The nanobody in this study covered a patch of CutA1, a bacterial divalent ion tolerance protein, where a helix lies beside a β-strand. The helix offered charged side chains and small alanines, while the strand offered hydrophobic side chains and backbone groups available for hydrogen bonding. All structures and effects on binding were computed rather than measured.

Target sequence: MSMAFVYITTRDREEAARIARVLLQERLVACVNVLGEVDSYFSWQGQVQNEGEVVCFAKTRETLVPEVTETVQNIHSYSCPCVVALPIAGGNPEFLAWIEDSTRNPGPSQEPKEYL

Starting nanobody: EVQLVESGGGVVQPGGSLRLSCAASGFAISDHALYWYRQAAGIERELIASIASSGSTYYVKSVKGRFTISRDNSENTMYLQMNSLRAEDTGLYYCAKDTFDYSDYVTFFADFFDYWGQGTLVTVSS

In silico complex, binder last:
Amino acid sequence: MSMAFVYITTRDREEAARIARVLLQERLVACVNVLGEVDSYFSWQGQVQNEGEVVCFAKTRETLVPEVTETVQNIHSYSCPCVVALPIAGGNPEFLAWIEDSTRNPGPSQEPKEYL
Amino acid sequence: EVQLVESGGGVVQPGGSLRLSCAASGFAISDHALYWYRQAAGIERELIASIASSGSTYYVKSVKGRFTISRDNSENTMYLQMNSLRAEDTGLYYCAKDTFDYSDYVTFFADFFDYWGQGTLVTVSS
């Protein structure tokens, strides 16, 4: 079973907490670390912008990353939020097992009727 | 001392409406995120709505379009307007306050959140 870090940036710590609560309630992640504020630099409409953001990490199964991504998009105040995953190459096997035990198993796909 | 007191629960028929109140003391509600949770019998508490300190709102899918969270900062009170109530909305309703401190590194687990109220019971039955 492959595990992943999910890197998420939010407008502020309050938004990070609101996202964390939903992800944990849905058992889509095992935990969320809220690290702190960063200065973000990026290009927007041809200009370099600088804004404060909050960085957080979620730890989950690689197979849950699509659902984490969709869930964050539905909550997030940004129209195009940063929600990206990095695979966990290895680590403490007891911790990795705990991620698995703390997250839901991938369920059967909820498929639209018309594709059948 | 932080306290949250829910009120406004009662018995209503399906399709009816109720307005819940969450009276807060010990902090200004405008400075924190606030949350509504509900707990049906035999089920864990579930988040149903939140309001950010900015006033931005979030609703879970099962209540979106039927429930409205709001607040009155002068009364230090948060509200949940519940319309088009269904039998599955029956449960104990709690408000909760964000304990998050901007200066701290925080790890969220399922078990370690919030100041809670005592709850107010909503029963939807014919």

Residues are numbered sequentially along each chain, not by an antibody scheme, and belong to the nanobody unless assigned to the target. In the starting model, A33 and S53 hydrogen-bonded to target E14, while Y35, D98 and D114 converged on target R21. CDR3 ran along the strand, with V106 and Y105 beside target V34 and N33, and the backbone of F108 paired with that of target V32. Each mutant was made from, and compared with, the best design so far, called the template.

A52E lengthened a CDR2 alanine that only grazed E14 and R18 on the target helix. The mutation was expected to enhance affinity and entered the template. The glutamate packed against target E14 and formed a salt bridge with target R18, gains that apparently outweighed the nearby negative charges of target D12 and E14.

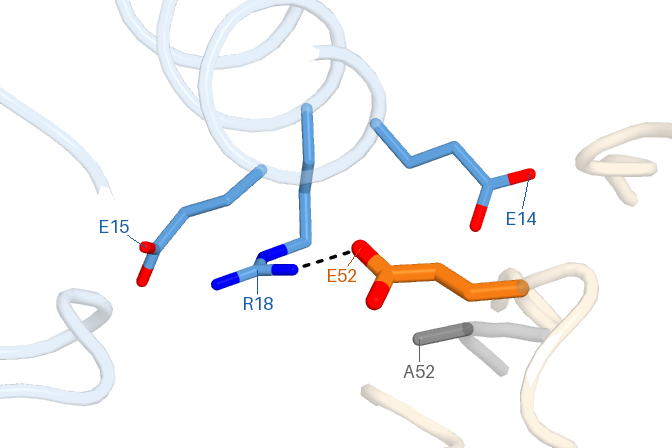
A52E beside target E14, E15 and R18, with the old side chain in gray, the new one in orange and target residues in blue. Only one of the repeated predictions is pictured each time, with dashes for its possible hydrogen bonds; some don't hold up in repeat predictions, and the text doesn't count them.

E52W exchanged that glutamate, and its salt bridge to target R18, for a large aromatic residue. This was expected to reduce affinity, so E52 stayed. The mutant could not be placed reliably on the target, leaving lost charge pairing and excess bulk as possible but unconfirmed causes.

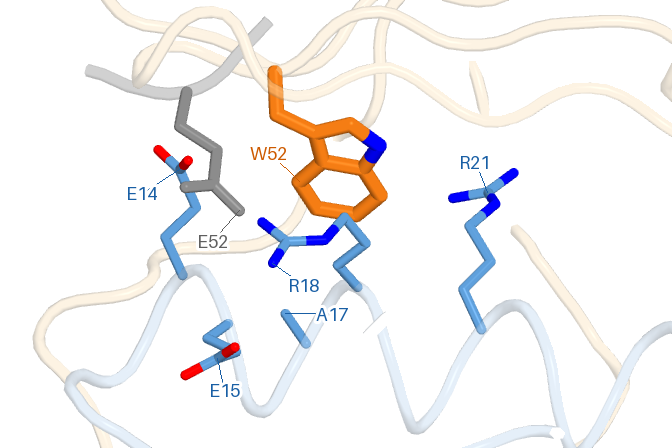
E52W with target E14, A17, R18 and R21.

F108Y added a hydroxyl to the CDR3 ring that lay against target A17, A20 and V34, between helix and strand. Enhanced affinity was predicted, and the mutant became the template. Tyrosine preserved the packing and the backbone hydrogen bond to target V32, while Y102 gained contact with target E14. No hydrogen bond to the target appeared for the hydroxyl, so the local contacts did not explain the benefit.

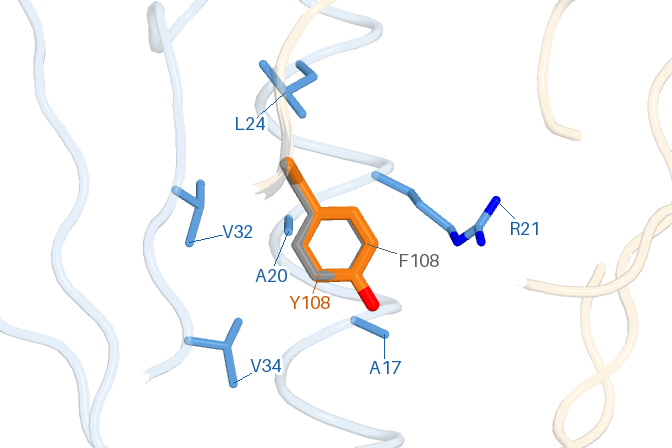
F108Y among target A17, A20, V32 and V34.

S53N/Y58W/T107Y enlarged three interface residues. In CDR2, S53 had hydrogen-bonded to target E14 and Y58 had rested on target R18, V22 and I75; in CDR3, T107 had hydrogen-bonded to target N33. The combination was expected to reduce affinity greatly and was discarded. No dependable model of the complex emerged. Larger side chains may have crowded these sites, but no single mutation could be blamed.

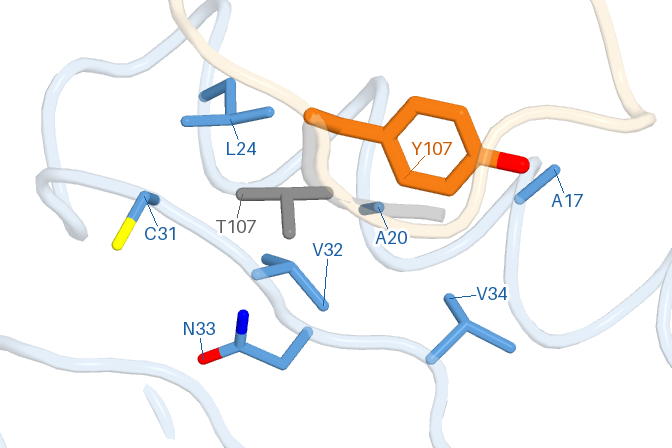
T107Y with target C31, V32, N33 and V34.

A110H put an imidazole ring on a CDR3 residue that lightly touched target L24 and A30. The expected effect was reduced affinity, and the template kept its alanine. Histidine found no lasting partner, the hydrogen bonds from V106 to target V34 and from T107 to target N33 disappeared, and Y108 lost contact with target A20. The larger residue probably shifted the loop along the strand or away from it.

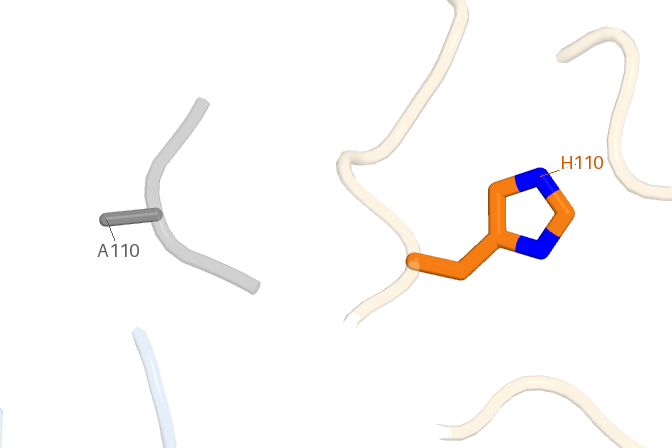
A110H, with the template superimposed on the mutant's pose.

E52R reversed the charge of the residue that paired with target R18 and sat close to target D12 and E14. A large reduction in affinity was expected, and glutamate was retained. The binding pose was uncertain, but the result suggested that complementing target R18 mattered more here than complementing the neighboring acids.

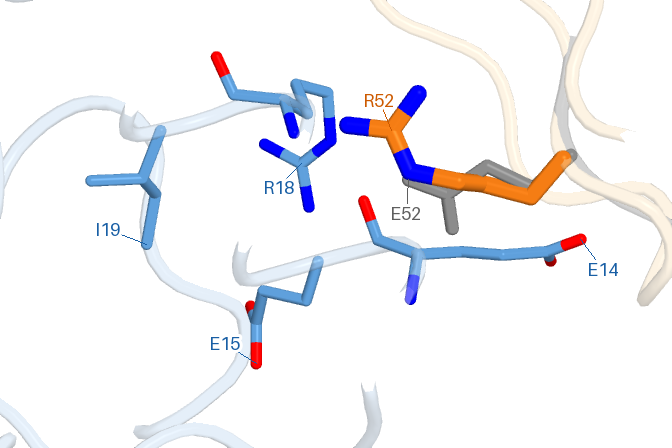
E52R, superimposed on the template's pose, with target E14, E15, R18 and I19.

S56Y replaced a CDR2 serine that had no persistent contact with the target. The mutant was expected to have enhanced affinity and became the template. The new ring packed against target R18. Aromatic rings sit well against arginine's long chain and flat charged end, and this one probably extended the interface without sacrificing an existing contact.

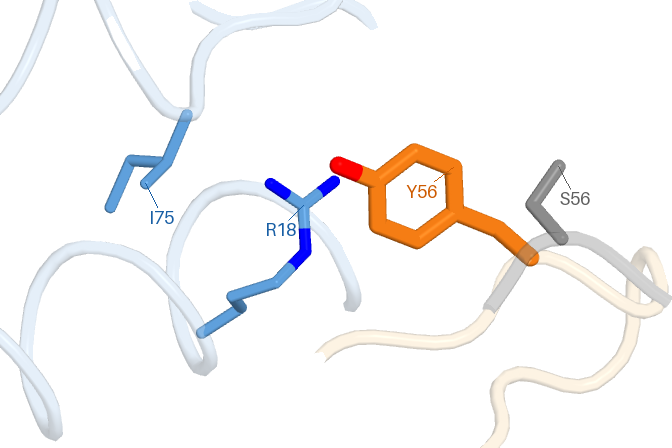
S56Y with target R18 and I75.

D104Q/F109M altered two CDR3 residues: D104, which shared a backbone hydrogen bond with target R13, and F109, which lay against target C31 and L116. Together the mutations were expected to reduce affinity, and neither was kept. Both new residues lacked stable contacts. Although F112 now reached target R21, the contacts of Y105, T107 and Y108 with target L35, N33 and A17, respectively, were lost, suggesting a general loosening of the loop.

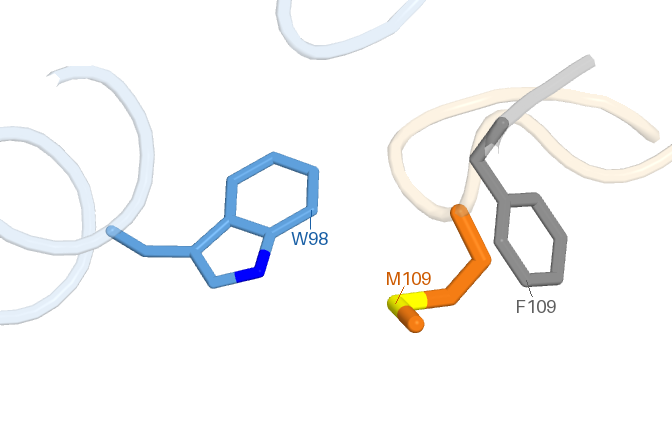
F109M with target W98, the template superimposed on the mutant's pose.

V106T swapped a methyl group for a hydroxyl on a valine that both packed against target V34 and paired with its backbone. This was expected to reduce affinity, so valine remained. Threonine held no steady contact, and again Y105 lost target L35, T107 lost target N33 and Y108 lost target A17. Because the two side chains are similar in shape, polarity was the likelier cause.

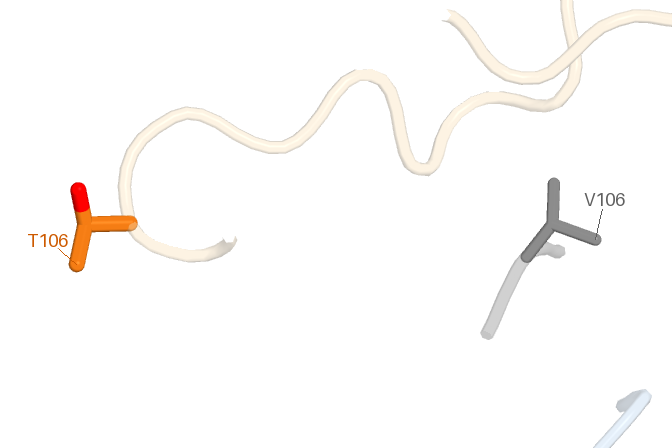
V106T, with the template overlaid on the mutant's pose.

F109T/F112L removed two aromatic rings from CDR3. F109 had contacted target C31 and L116, whereas F112 had no regular partner on the target. The pair was expected to enhance affinity and was carried forward. T109 merely brushed target L24, A30 and C31, and L112 brushed target R21. These sparse contacts did not account for the gain, although they indicated that neither ring was essential.

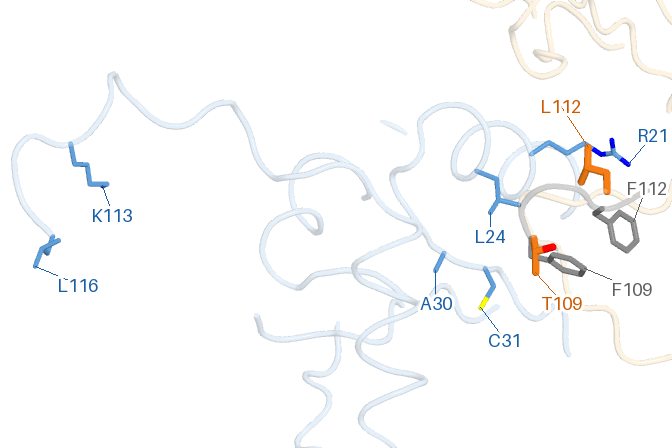
F109T/F112L with target R21, L24, A30, C31 and L116.

Y105S/V106T changed adjacent residues facing the strand. Y105 had hydrogen-bonded to target N33 and covered target N33 and L35, while V106 paired with the backbone of target V34. Reduced affinity was expected, and the template stood. Serine still touched target L35 but lost target N33, threonine kept the backbone bond, and L112 settled against target R21. Either mutation could have been responsible.

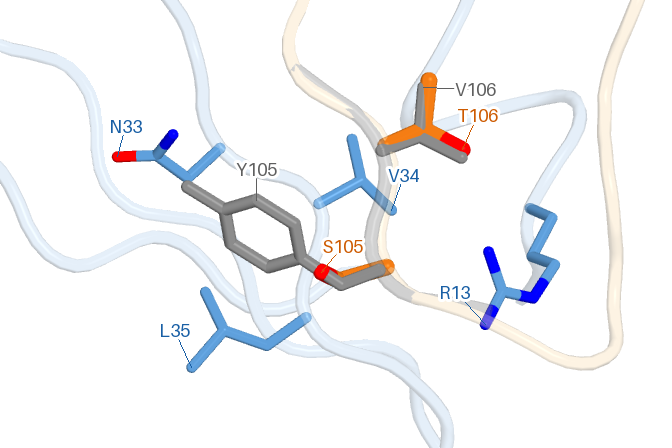
Y105S/V106T with target R13, N33, V34 and L35.

V106T was then made alone in the template containing T109 and L112, where the valine's backbone bonded to target V34. Once more it was expected to reduce affinity and was set aside. This time the hydrogen bond survived, so no lost contact explained the result. A cost of placing a hydroxyl near the hydrophobic target V34 would fit all three mutants carrying it.

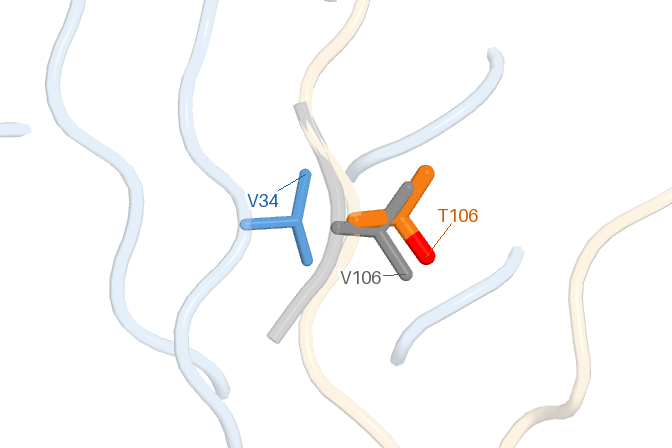
V106T beside target V34.

H32Y/E52H combined a mutation in CDR1, where H32 skimmed target E14, with replacement of the glutamate that packed against target E14 and bridged to target R18. Affinity was expected to be sharply reduced, and the mutant was dropped. Y32 remained peripheral. H52 hydrogen-bonded to target D12 and E14, but the salt bridge was gone, as were the packing of Y56 on target R18 and the backbone bond from A33 to target E14. The new bonds seemed poor compensation, though a contribution from H32Y could not be excluded.

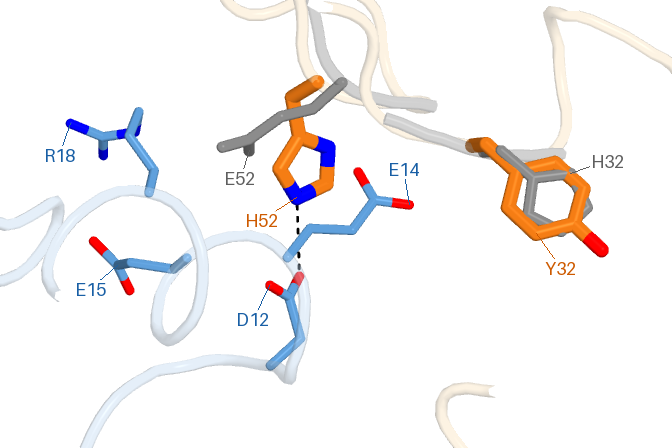
H32Y/E52H with target D12, E14, E15 and R18.

F100V/D104E/Y105P remodeled the first half of CDR3. F100 had only grazed target A17, D104 had a backbone hydrogen bond with target R13, and Y105 engaged target N33 and L35. The three together were expected to enhance affinity and joined the template. V100 made no stable contact, E104 kept the bond to target R13, and P105 rested on target L35. In addition, Y102 packed against target E14 and V106 against target V34. Proline may have stiffened the loop in a favorable shape, but its effect was not isolated.

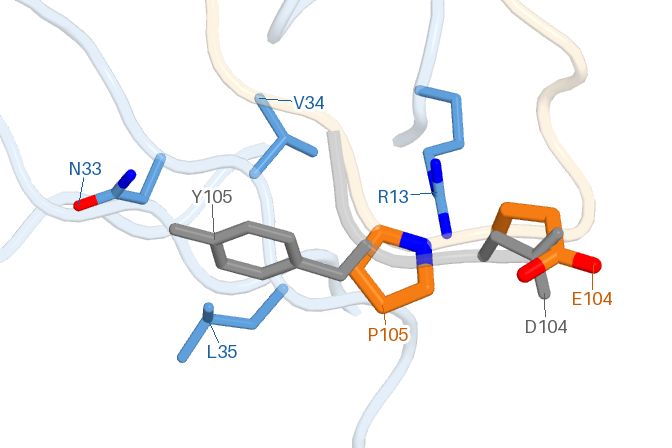
D104E and Y105P with target R13, N33, V34 and L35.

Y35L/D101Y/Y108M involved Y35, which hydrogen-bonded to and lay against target R21; D101, in slight contact with target R13; and Y108, seated on target A17, A20 and V34. This mutant was expected to have much lower affinity and was not adopted. Methionine kept the contacts of Y108 and added target R21, Y101 made a backbone hydrogen bond with target R13, and T109 reached target C31 and W98. The leucine still touched target R21 but could not hydrogen-bond to it, Y37 lost its own bond to that arginine, and A33 lost its packing on target E14. Depriving target R21 of polar partners was a plausible cause.

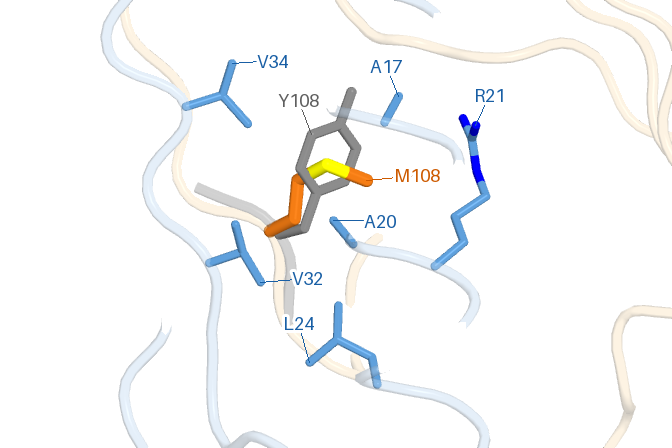
Y108M with target A17, A20, R21, V32 and V34.

Y35R/E52Y/T109I replaced partners of target R21 and R18, respectively, along with the threonine that brushed target L24, A30 and C31. The mutations were expected to reduce affinity severely, and the template was unchanged. With no trustworthy pose, the reasons could only be inferred: R35 would bring positive charge toward target R21, and Y52 could not form a salt bridge with target R18.

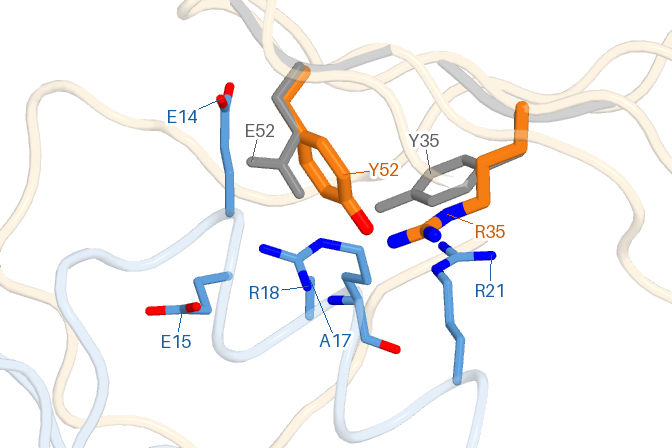
Y35R and E52Y, superimposed on the template's pose, with target E14, R18 and R21.

H32R/T109V changed two residues at the rim, H32 near target E14 and T109 near target L24, A30 and C31. A steep reduction in affinity was expected, so neither was kept. Arginine still only skimmed target E14, and valine packed against target W98. The contacts offered no clear reason for so large an effect.

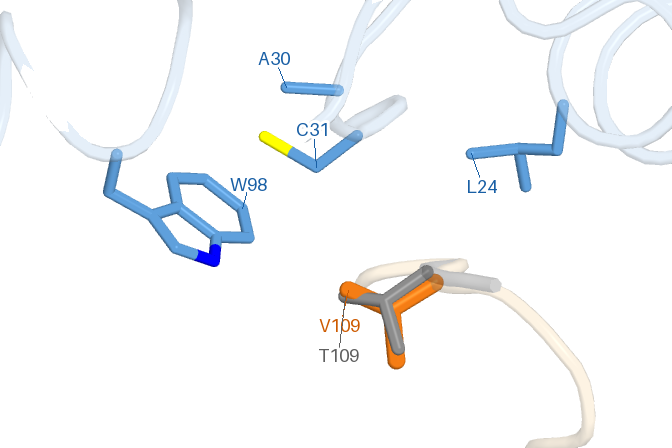
T109V with target L24, A30, C31 and W98.

The best design was therefore A52E/S56Y/F100V/D104E/Y105P/F108Y/F109T/F112L. Its interface was modeled with confidence, and its mutations together were expected to enhance affinity greatly over the starting nanobody.

Final sequence: EVQLVESGGGVVQPGGSLRLSCAASGFAISDHALYWYRQAAGIERELIASIESSGYTYYVKSVKGRFTISRDNSENTMYLQMNSLRAEDTGLYYCAKDTVDYSEPVTYTADLFDYWGQGTLVTVSS

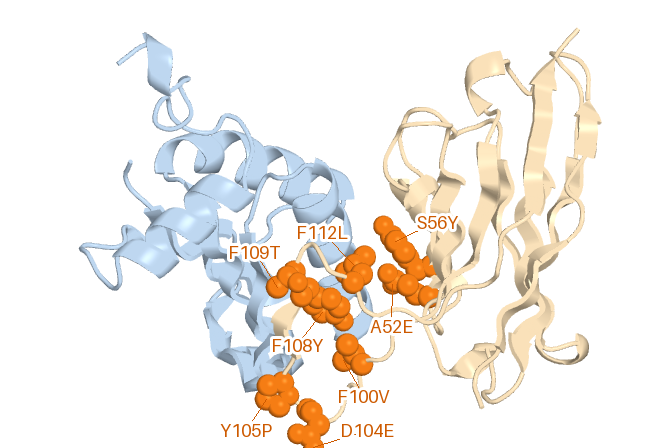
The final complex, with the target in pale blue, the nanobody in pale orange and the mutated side chains as orange spheres.

Along the target helix, the predictions favored partners for each exposed arginine. Target R18 was best served by glutamate at position 52, supported by tyrosines at 56 and 58. Target R21 was held by the hydroxyls of Y35 and Y37 and the carboxylates of D98 and D114, and target R13 by Y102 and E104. Small residues at 33 and 53 hydrogen-bonded to target E14. Along the strand, the predictions favored a CDR3 that kept its backbone pairing, with nonpolar valine at 106, threonine at 107 bonded to target N33, and tyrosine at 108 between helix and strand. Aromatic rings at 100, 105, 109 and 112 were dispensable in the combinations retained.

The predictions disfavored tryptophan or arginine at 52, threonine at 106 and histidine at 110. They also went strongly against the combinations that replaced H32 or Y35, or that enlarged positions 53, 58 and 107 together.